A phenylalanine on a helix of the target, a DUF3892 domain-containing protein from Enterococcus, sat at the heart of this site, with the antibody's CDR-H2 loop gathered around it.

Target sequence: MARATKIRMNDSKGFSNDVTEIKDIYLTGVKQPAYYSKESIYDFIKGGNTVDVNIYPYPKLIPAMRNGQRYVRSEPNDTPNDNLLKLPRD

Starting Fv: VH: EVQLVESGAEVKKPGSSVKVSCKASGYTFSSHNMHWVRQAPGQGLEWMGGIFPLFDATYYAQKFQGRVTITADESTSTAYMELSSLRSEDTAVYYCARTPGSEEEVSVVWGQGTTVTVSS VL: QSALTQPASVSGSLGQSVTISCTGTSSDVGNYGYVSWYQQHPGKAPNLMIYETTRASGVSNRFSGSKSGNTASLTISGLQAEDEADYYCSSATDGDTRVFGGGTKLTVL

This is the structural model for those sequences.
């Protein structure tokens, strides 16, 4: 099961609360754990594969698009911020 | 144009293995899921497994777990499906299929199908 | 779990509408499963008609998909002779596997 454990933000966006400013995401539960671009993870999920977020209750990532830009976000929950943004940032 | 070209028809004996290739062109091979689907004569579609080449992430139907191996070679844009311990009920047409990725065009591209016949 | 449940056959007259059902479980169709619909004419590879909630490129707007609970539906309006084919639903399942329904033969009367 692929799991998002860390994020890296775009240059100069390290403190952003905008999920579209995520550059890449560290995935575990794949054969080669590494940082993968948000676009490649979008493609992975769009093809029907699952990635969850390593923050209880482990929401799934869903594919999203803004102005032609492919990105991913976590399933909505009761918190105001996307769970993906709560992951450790490198 | 996106194309998937499969290897040729095979006749196999029970207990042997078959390896079908699927060469892709016209798209970014590593960034799309590739699936293997078979169809026995007069029967419905049966999903066998899939791969996302960029992550080397593989998935198998429980029915085929332990008998099927799916791989991809990014340098040749080719996916492979190997089915072992063949039985007569494995006689089918085997398709590779590329599902949608990031492109705005929503399509699934199928290979032409590979007929595998298992007989004694 | 195993195959999604579809009726073995449905029929309709030219110009009418038909609906083909696809019933799964809360762990596939019902739980954010990616349900797709394929049309297959004899001797040919399947064609994608609906992917998740989106009509495939080039597919007539006579084809529409919907989902409620554990059941997805394909509706074909304005039936034409070429719509006579086998139709399969497919859904993602737990563990990123996939499953097809058993197929529905559509006869156009």
């Amino acid at each position: 099961m692929a799991r998002a454990t860390k994020i890296r933000m775009n240059d100069s966006k390290g403190f952003s609360n905008d999920v579209t400013e995520i550059k890449d995401i560290y995935l575990t539960g794949v054969k080669q754990p590494a940082y993968y671009s948000k676009e490649s993870i979008y493609d992975f999920i769009k093809g029907g594969n699952t990635v969850d977020v390593n923050i209880y209750p482990y929401p799934k990532l869903i594919p999203a698009m803004r102005n032609g830009q492919r990105y991913v976000r976590s399933e909505p929950n009761d918190t105001p911020n996307d769970n993906l943004l709560k992951l450790p940032r490198d | 144009e996106v194309q998937l070209v499969e290897s040729g028809a095979e006749v196999k004996k029970p207990g042997s293995s078959v390896k079908v290739s699927c060469k892709a062109s016209g798209y970014t091979f590593s960034s799309h899921n590739m699936h293997w689907v078979r169809q026995a004569p007069g029967q419905g579609l049966e999903w066998m497994g899939g791969i996302f080449p960029l992550f080397d992430a593989t998935y198998y139907a429980q029915k085929f777990q332990g008998r099927v191996t799916i791989t991809a070679d990014e340098s040749t844009s080719t996916a492979y499906m190997e089915l072992s311990s063949l039985r007569s009920e494995d006689t089918a047409v085997y398709y590779c299929a590329r599902t949608p990725g990031s492109e705005e065009e929503v399509s699934v591209v199928w290979g032409q199908g590979t007929t595998v016949t298992v007989s004694s | 779990q195993s195959a999604l449940t579809q009726p073995a056959s449905v029929s309709g007259s030219l110009g009418q509408s038909v609906t083909i059902s696809c019933t799964g479980t809360s762990s596939d169709v019902g739980n954010y499963g990616y349900v797709s619909w394929y049309q297959q004419h004899p001797g040919k590879a399947p064609n994608l008609m609906i992917y998740e909630t989106t009509r495939a490129s080039g597919v007539s707007n006579r084809f529409s998909g919907s989902k409620s609970g554990n059941t997805a539906s394909l509706t074909i309006s304005g039936l034409q002779a070429e719509d006579e084919a086998d139709y399969y639903c497919s859904s993602a399942t737990d563990g990123d596997t996939r499953v097809f329904g058993g197929g529905t033969k559509l006869t156009v009367l």

All structures and binding outcomes here were computed, not measured. Numbering is sequential along each chain rather than by an antibody scheme.

That phenylalanine, target Phe44, lay against heavy Phe52, Phe55 and Ala57. Nearby, heavy Asp56 formed a salt bridge with target Lys31. The end of the target helix and the following loop, Gly47 through Thr50, met heavy Asn33 and Tyr59 along with light Tyr34, Asp96 and Arg98.

Trial 1 combined heavy N33R and light D96I. Heavy Asn33, in CDR-H1, had touched target Gly47 and hydrogen-bonded to Asn49, while light Asp96, in CDR-L3, had hydrogen-bonded to target Thr50. Relative to the starting design, the pair was predicted to bind far worse. No reliable pose emerged. Arginine may have crowded the helix end, and isoleucine's side chain cannot hydrogen-bond, but their effects were not separated.

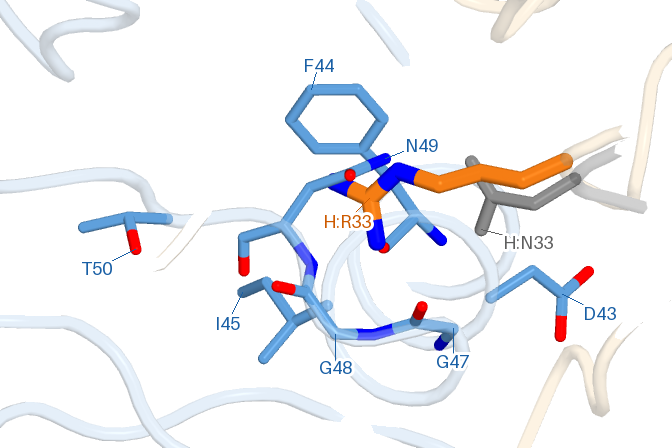
Heavy N33R overlaid on the earlier pose near target Gly47 and Asn49, with the old side chain gray, the new one orange and target residues blue. Here and below, any dashes link polar atoms that lie close in one sampled model; a bond that most other predictions lack is treated as absent in the text.

Trial 2 paired heavy N33L, at the same contact with target Gly47 and Asn49, with heavy P100A in CDR-H3, where proline had grazed target Gly47. Predicted affinity turned out far lower. The complex could not be placed with confidence. Losing the amide's hydrogen bond or the proline's rigidity could each have contributed.

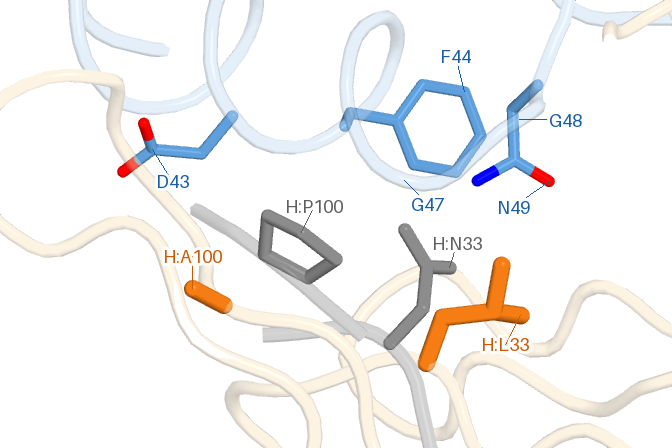
Heavy N33L and P100A near target Phe44, Gly47 and Asn49.

Trial 3 made light T53S in CDR-L2, where threonine had no consistent target contact. Checked in silico, it looked like a wash. Serine made no steady contact either, so the missing methyl presumably mattered little. The starting sequence remained the working design.

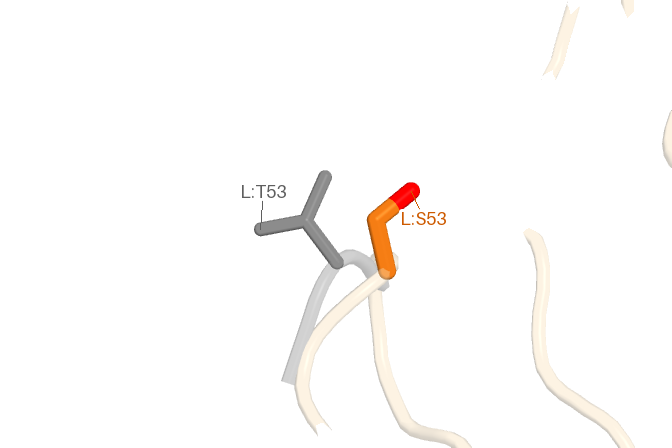
Light T53S, with the old binder overlaid on the new pose and no target residue near enough to draw.

Trial 4 made heavy F52Y, adding a hydroxyl to a ring that had rested against target Asp43 and Phe44. Relative to the working design, it was predicted to bind far better, and the swap was kept.

Tyrosine stayed against target Phe44 and hydrogen-bonded to its backbone. Heavy Phe55 now reached target Val30, and heavy Ser102 reached target Asp43 and Lys46, although heavy Asn33 and light Arg98 gave up contacts around target Gly47 and Gly48. The hydroxyl plausibly added a polar anchor and reseated the loops without sacrificing aromatic packing.

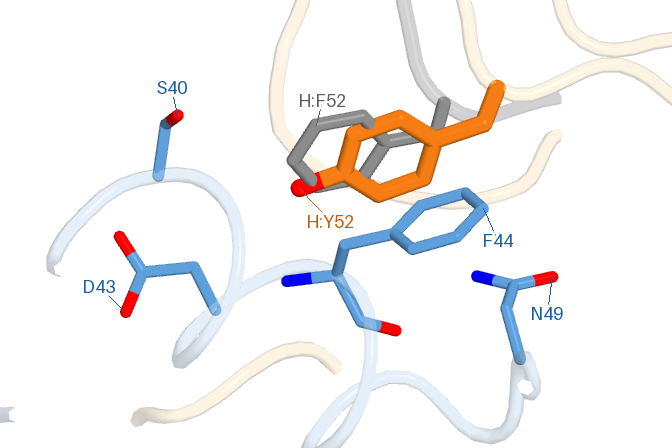
Heavy F52Y beside target Ser40, Asp43 and Phe44.

Trial 5 made heavy Y59V in CDR-H2, replacing a tyrosine then hydrogen-bonded to target Asn49. Computed affinity came out far lower. There was no dependable pose to inspect, but valine has neither the reach nor the hydroxyl, and likely left that edge of the site unsupported.

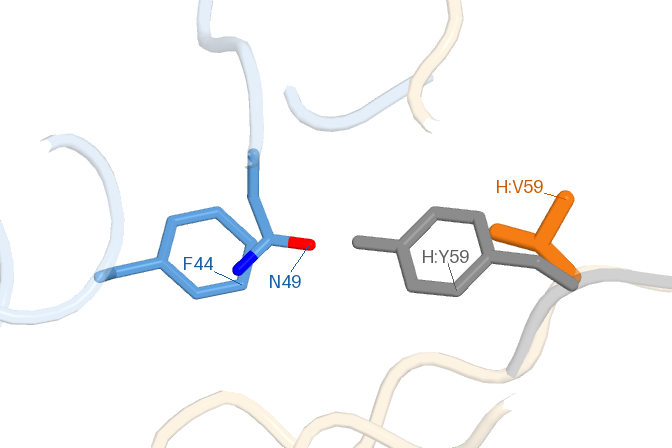
Heavy Y59V overlaid on the earlier pose near target Phe44 and Asn49.

Trial 6 combined heavy S107T in CDR-H3 with light G33R in CDR-L1. Neither old residue had steadily touched the target. In silico, the pair looked like an upgrade, and both swaps joined the working design. Heavy Thr107 still had no regular contact, and light Arg33 only brushed target Gly48 and Thr50. Those contacts did not explain the gain, and neither swap could be credited alone.

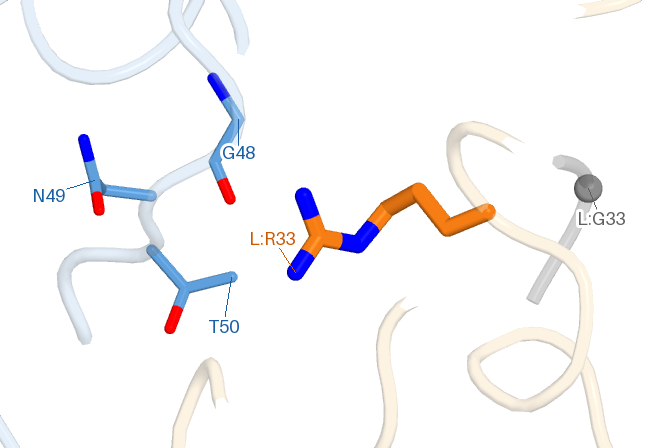
Light G33R near target Gly48, Asn49 and Thr50.

Trial 7 made heavy F55I. The phenylalanine had nestled among target Leu27, Val30, Tyr36, Ser40, Ile41 and Phe44. Against the working design, this variant was expected to bind far worse. It gave no trustworthy pose. Isoleucine is also hydrophobic, which suggested that this largely nonpolar pocket needed the ring's flat shape and reach as well.

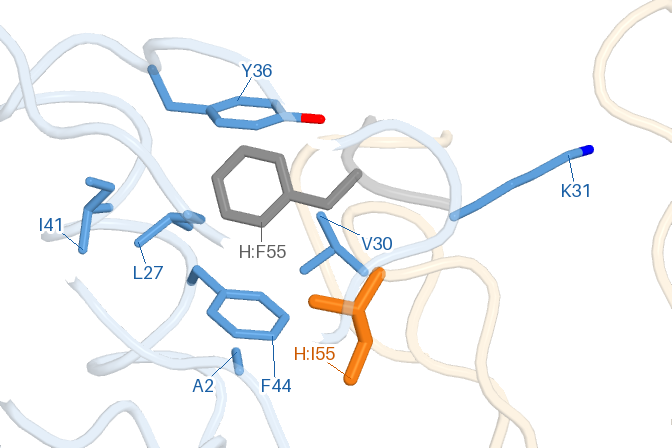
Heavy F55I among target Leu27, Val30, Tyr36, Ile41 and Phe44.

Trial 8 put heavy F55Y into that pocket alongside heavy S102D in CDR-H3. The serine had hydrogen-bonded to target Asp43 and touched Lys46. Modelled affinity following the swaps turned out far lower.

Heavy Tyr55 hydrogen-bonded to target Ser40 but lost contact with Ile41. Heavy Asp102 lay against target Tyr42 and formed a salt bridge with Arg70, yet sat close to the negative Asp43. Burying a hydroxyl, bringing like charges together, or both may have cost more than the new bonds repaid.

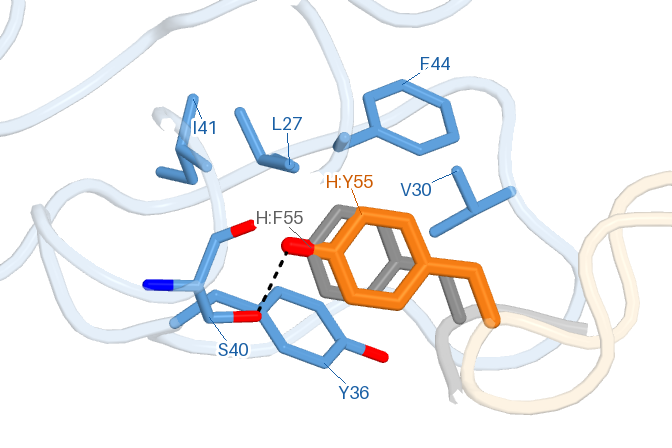
Heavy F55Y among target Leu27, Tyr36, Ser40, Ile41 and Phe44.

Trial 9 made heavy N33S. By then the asparagine hydrogen-bonded to both target Asn49 and the Gly47 backbone. Checked computationally, the swap looked like a major downgrade. Serine kept only the bond to target Asn49, and heavy Ser102 lost its hold on target Asp43 and Lys46. New contacts elsewhere, including heavy Tyr52 to the target Ser40 backbone, apparently did not compensate. Serine was likely too short to span both of the amide's partners.

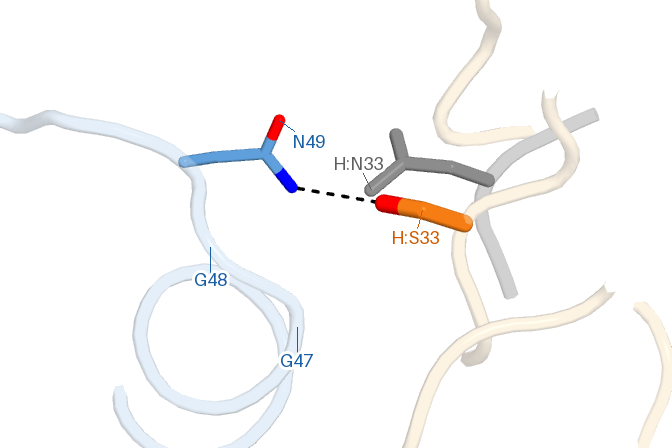
Heavy N33S beside target Gly47, Gly48 and Asn49.

Trial 10 made light D96N. The aspartate had pressed against target Asn49 and Thr50, hydrogen-bonding to the latter's side chain and backbone. Relative to the working design, the variant was predicted to bind worse. Asparagine preserved those bonds but lost the packing against target Thr50, and heavy Ala57 slipped off target Phe44. A charged carboxylate may have accepted the hydrogen bonds more strongly than a neutral amide.

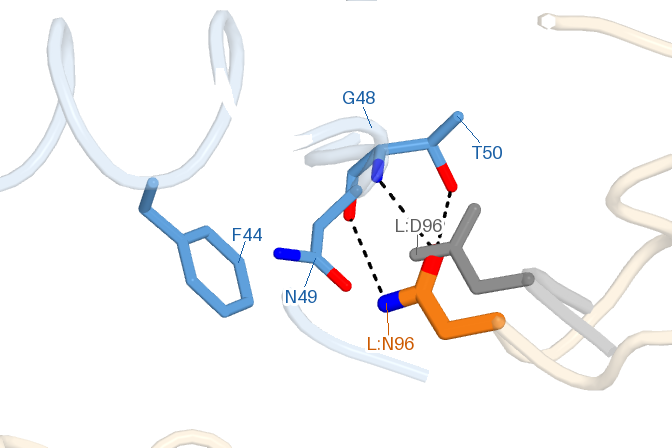
Light D96N near target Gly48, Asn49 and Thr50.

Trial 11 combined heavy N33L, replacing the bridge between target Gly47 and Asn49, with heavy D56S in CDR-H2. That aspartate had held target Lys31 through packing, a salt bridge and a backbone hydrogen bond. Predicted affinity ended up far lower. No convincing pose formed. Removing polar anchors on both sides of the site was a plausible cause, though each swap's share stayed unknown.

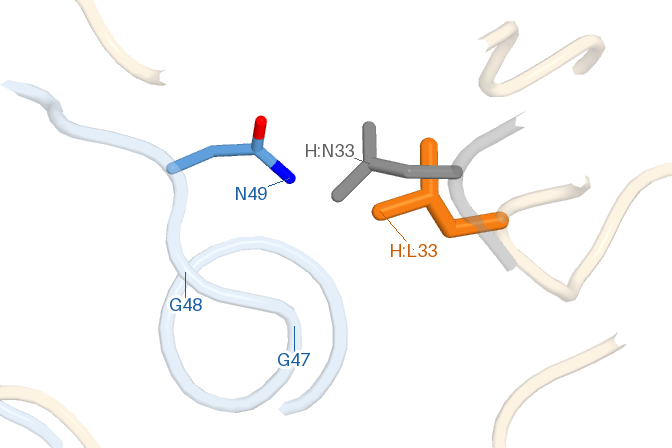
Heavy N33L beside target Gly47, Gly48 and Asn49.

Trial 12 paired heavy Y52V and Y59F. Heavy Tyr52 had leaned on target Phe44, while heavy Tyr59 by then only skimmed target Phe44 and Asn49. In silico, this looked like a steep downgrade. The pose was unresolved. Valine may have covered target Phe44 poorly, but the hydroxyl lost at heavy 59 could also have mattered.

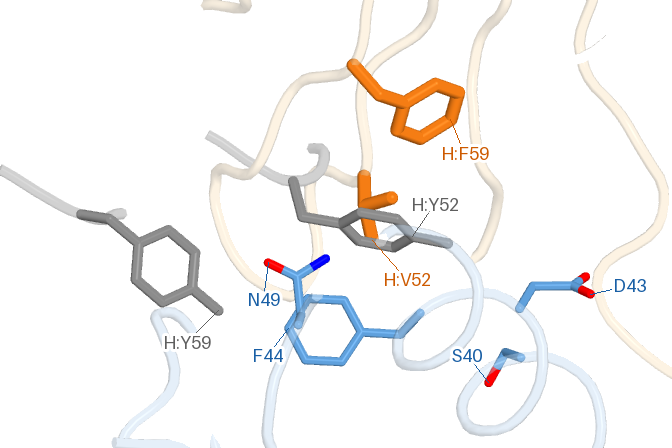
Heavy Y52V and Y59F around target Asp43, Phe44 and Asn49.

Trial 13 made heavy Y52F, returning the residue against target Phe44 to its original identity. Compared with the working design, it was predicted to bind far worse. Phenylalanine touched target Asp43 and Phe44, and some starting contacts returned, but heavy Ser102 no longer packed against target Asp43 and Lys46. This mirrored trial 4. Since tyrosine's bond to the target Phe44 backbone had not persisted in the working design, the hydroxyl's value may have lain more in how it seated the neighbouring loops.

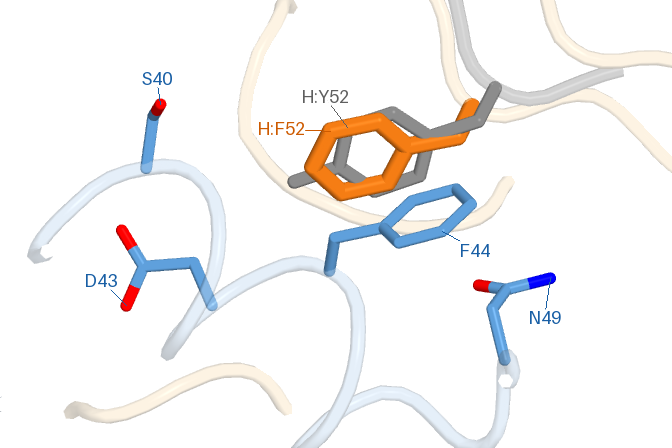
Heavy Y52F beside target Ser40, Asp43 and Phe44.

Trial 14 combined heavy Y52L and A57F, both at positions that had contacted target Phe44. Computed affinity turned out far lower. The antibody found no well-defined placement. Leucine lacked the ring and hydroxyl, and phenylalanine may have overfilled alanine's space, so either swap could have been responsible.

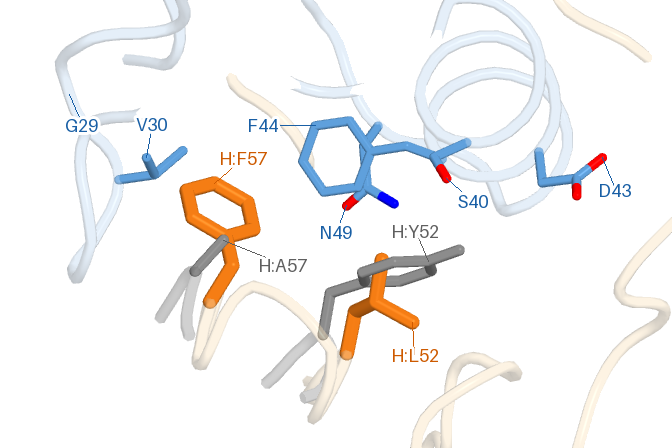
Heavy A57F and Y52L near target Val30, Asp43 and Phe44.

Trial 15 made heavy F55W, enlarging the ring in the pocket lined by target Leu27, Tyr36, Ile41 and Phe44. Checked in silico, it looked like a large downgrade. No pose was reliable enough to read contacts from. Tryptophan was probably too bulky, consistent with a pocket closely matched to phenylalanine.

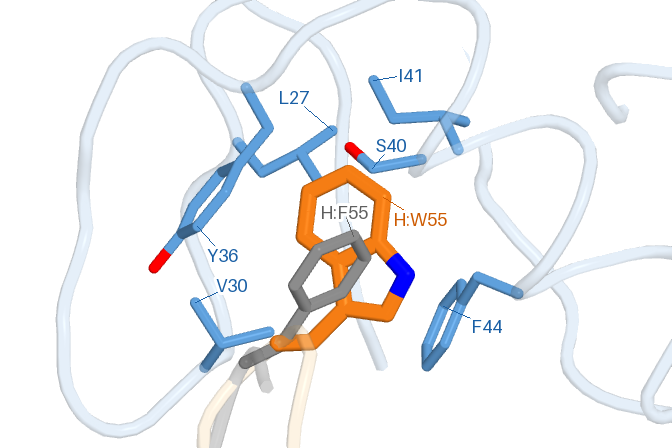
Heavy F55W overlaid on the earlier pose among target Leu27, Tyr36, Ile41 and Phe44.

Trial 16 made heavy N33R alone, replacing the amide bonded to target Gly47 and Asn49. Relative to the working design, it was expected to bind far worse. Again the pose was uncertain, this time without a second swap to blame. Together with the serine result, this suggested that the position needed asparagine's particular length and geometry as well as polarity.

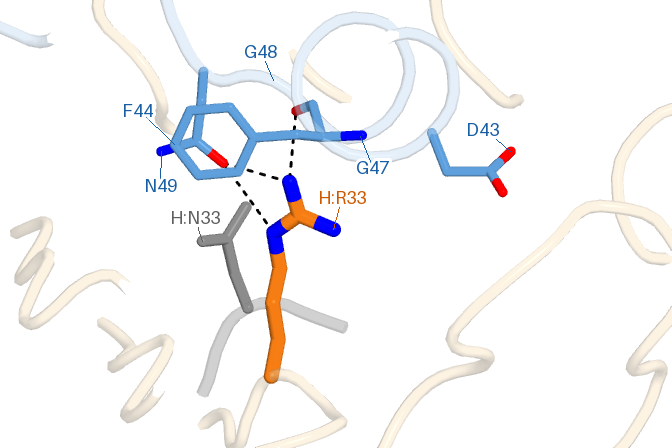
Heavy N33R near target Phe44, Gly47 and Asn49.

The best design overall came from trial 6, carrying heavy F52Y, heavy S107T and light G33R. It was predicted to bind far better than the start, with a confidently modelled interface.

Final Fv: VH: EVQLVESGAEVKKPGSSVKVSCKASGYTFSSHNMHWVRQAPGQGLEWMGGIYPLFDATYYAQKFQGRVTITADESTSTAYMELSSLRSEDTAVYYCARTPGSEEEVTVVWGQGTTVTVSS VL: QSALTQPASVSGSLGQSVTISCTGTSSDVGNYRYVSWYQQHPGKAPNLMIYETTRASGVSNRFSGSKSGNTASLTISGLQAEDEADYYCSSATDGDTRVFGGGTKLTVL

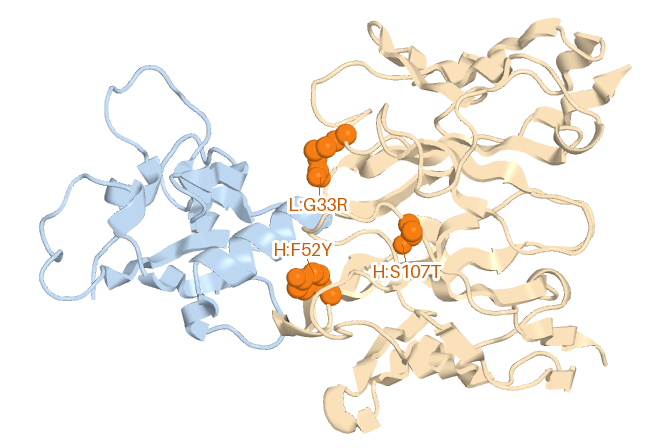
The whole final complex, with the target pale blue, the binder pale orange and the side chains changed from the start as orange spheres.

For this target, the predictions favored an aromatic core: phenylalanine at heavy 55 in the hydrophobic pocket, and tyrosine at heavy 52 against target Phe44. Around it they favored closely fitted polar groups, with asparagine at heavy 33 bridging target Gly47 and Asn49, and aspartate at light 96 holding target Thr50. Tyrosine was also preferred to valine at heavy 59.

Heavy Asp56 on target Lys31, a small heavy Ala57 beside target Phe44 and a neutral heavy Ser102 beside target Asp43 looked worth keeping, though each was changed only alongside another swap. Light Tyr34, bonded to the target Ile45 backbone, went untested. The predictions argued against reshaping the ring at heavy 55, removing the hydroxyl at heavy 52, lengthening or shortening heavy 33, and neutralizing light 96.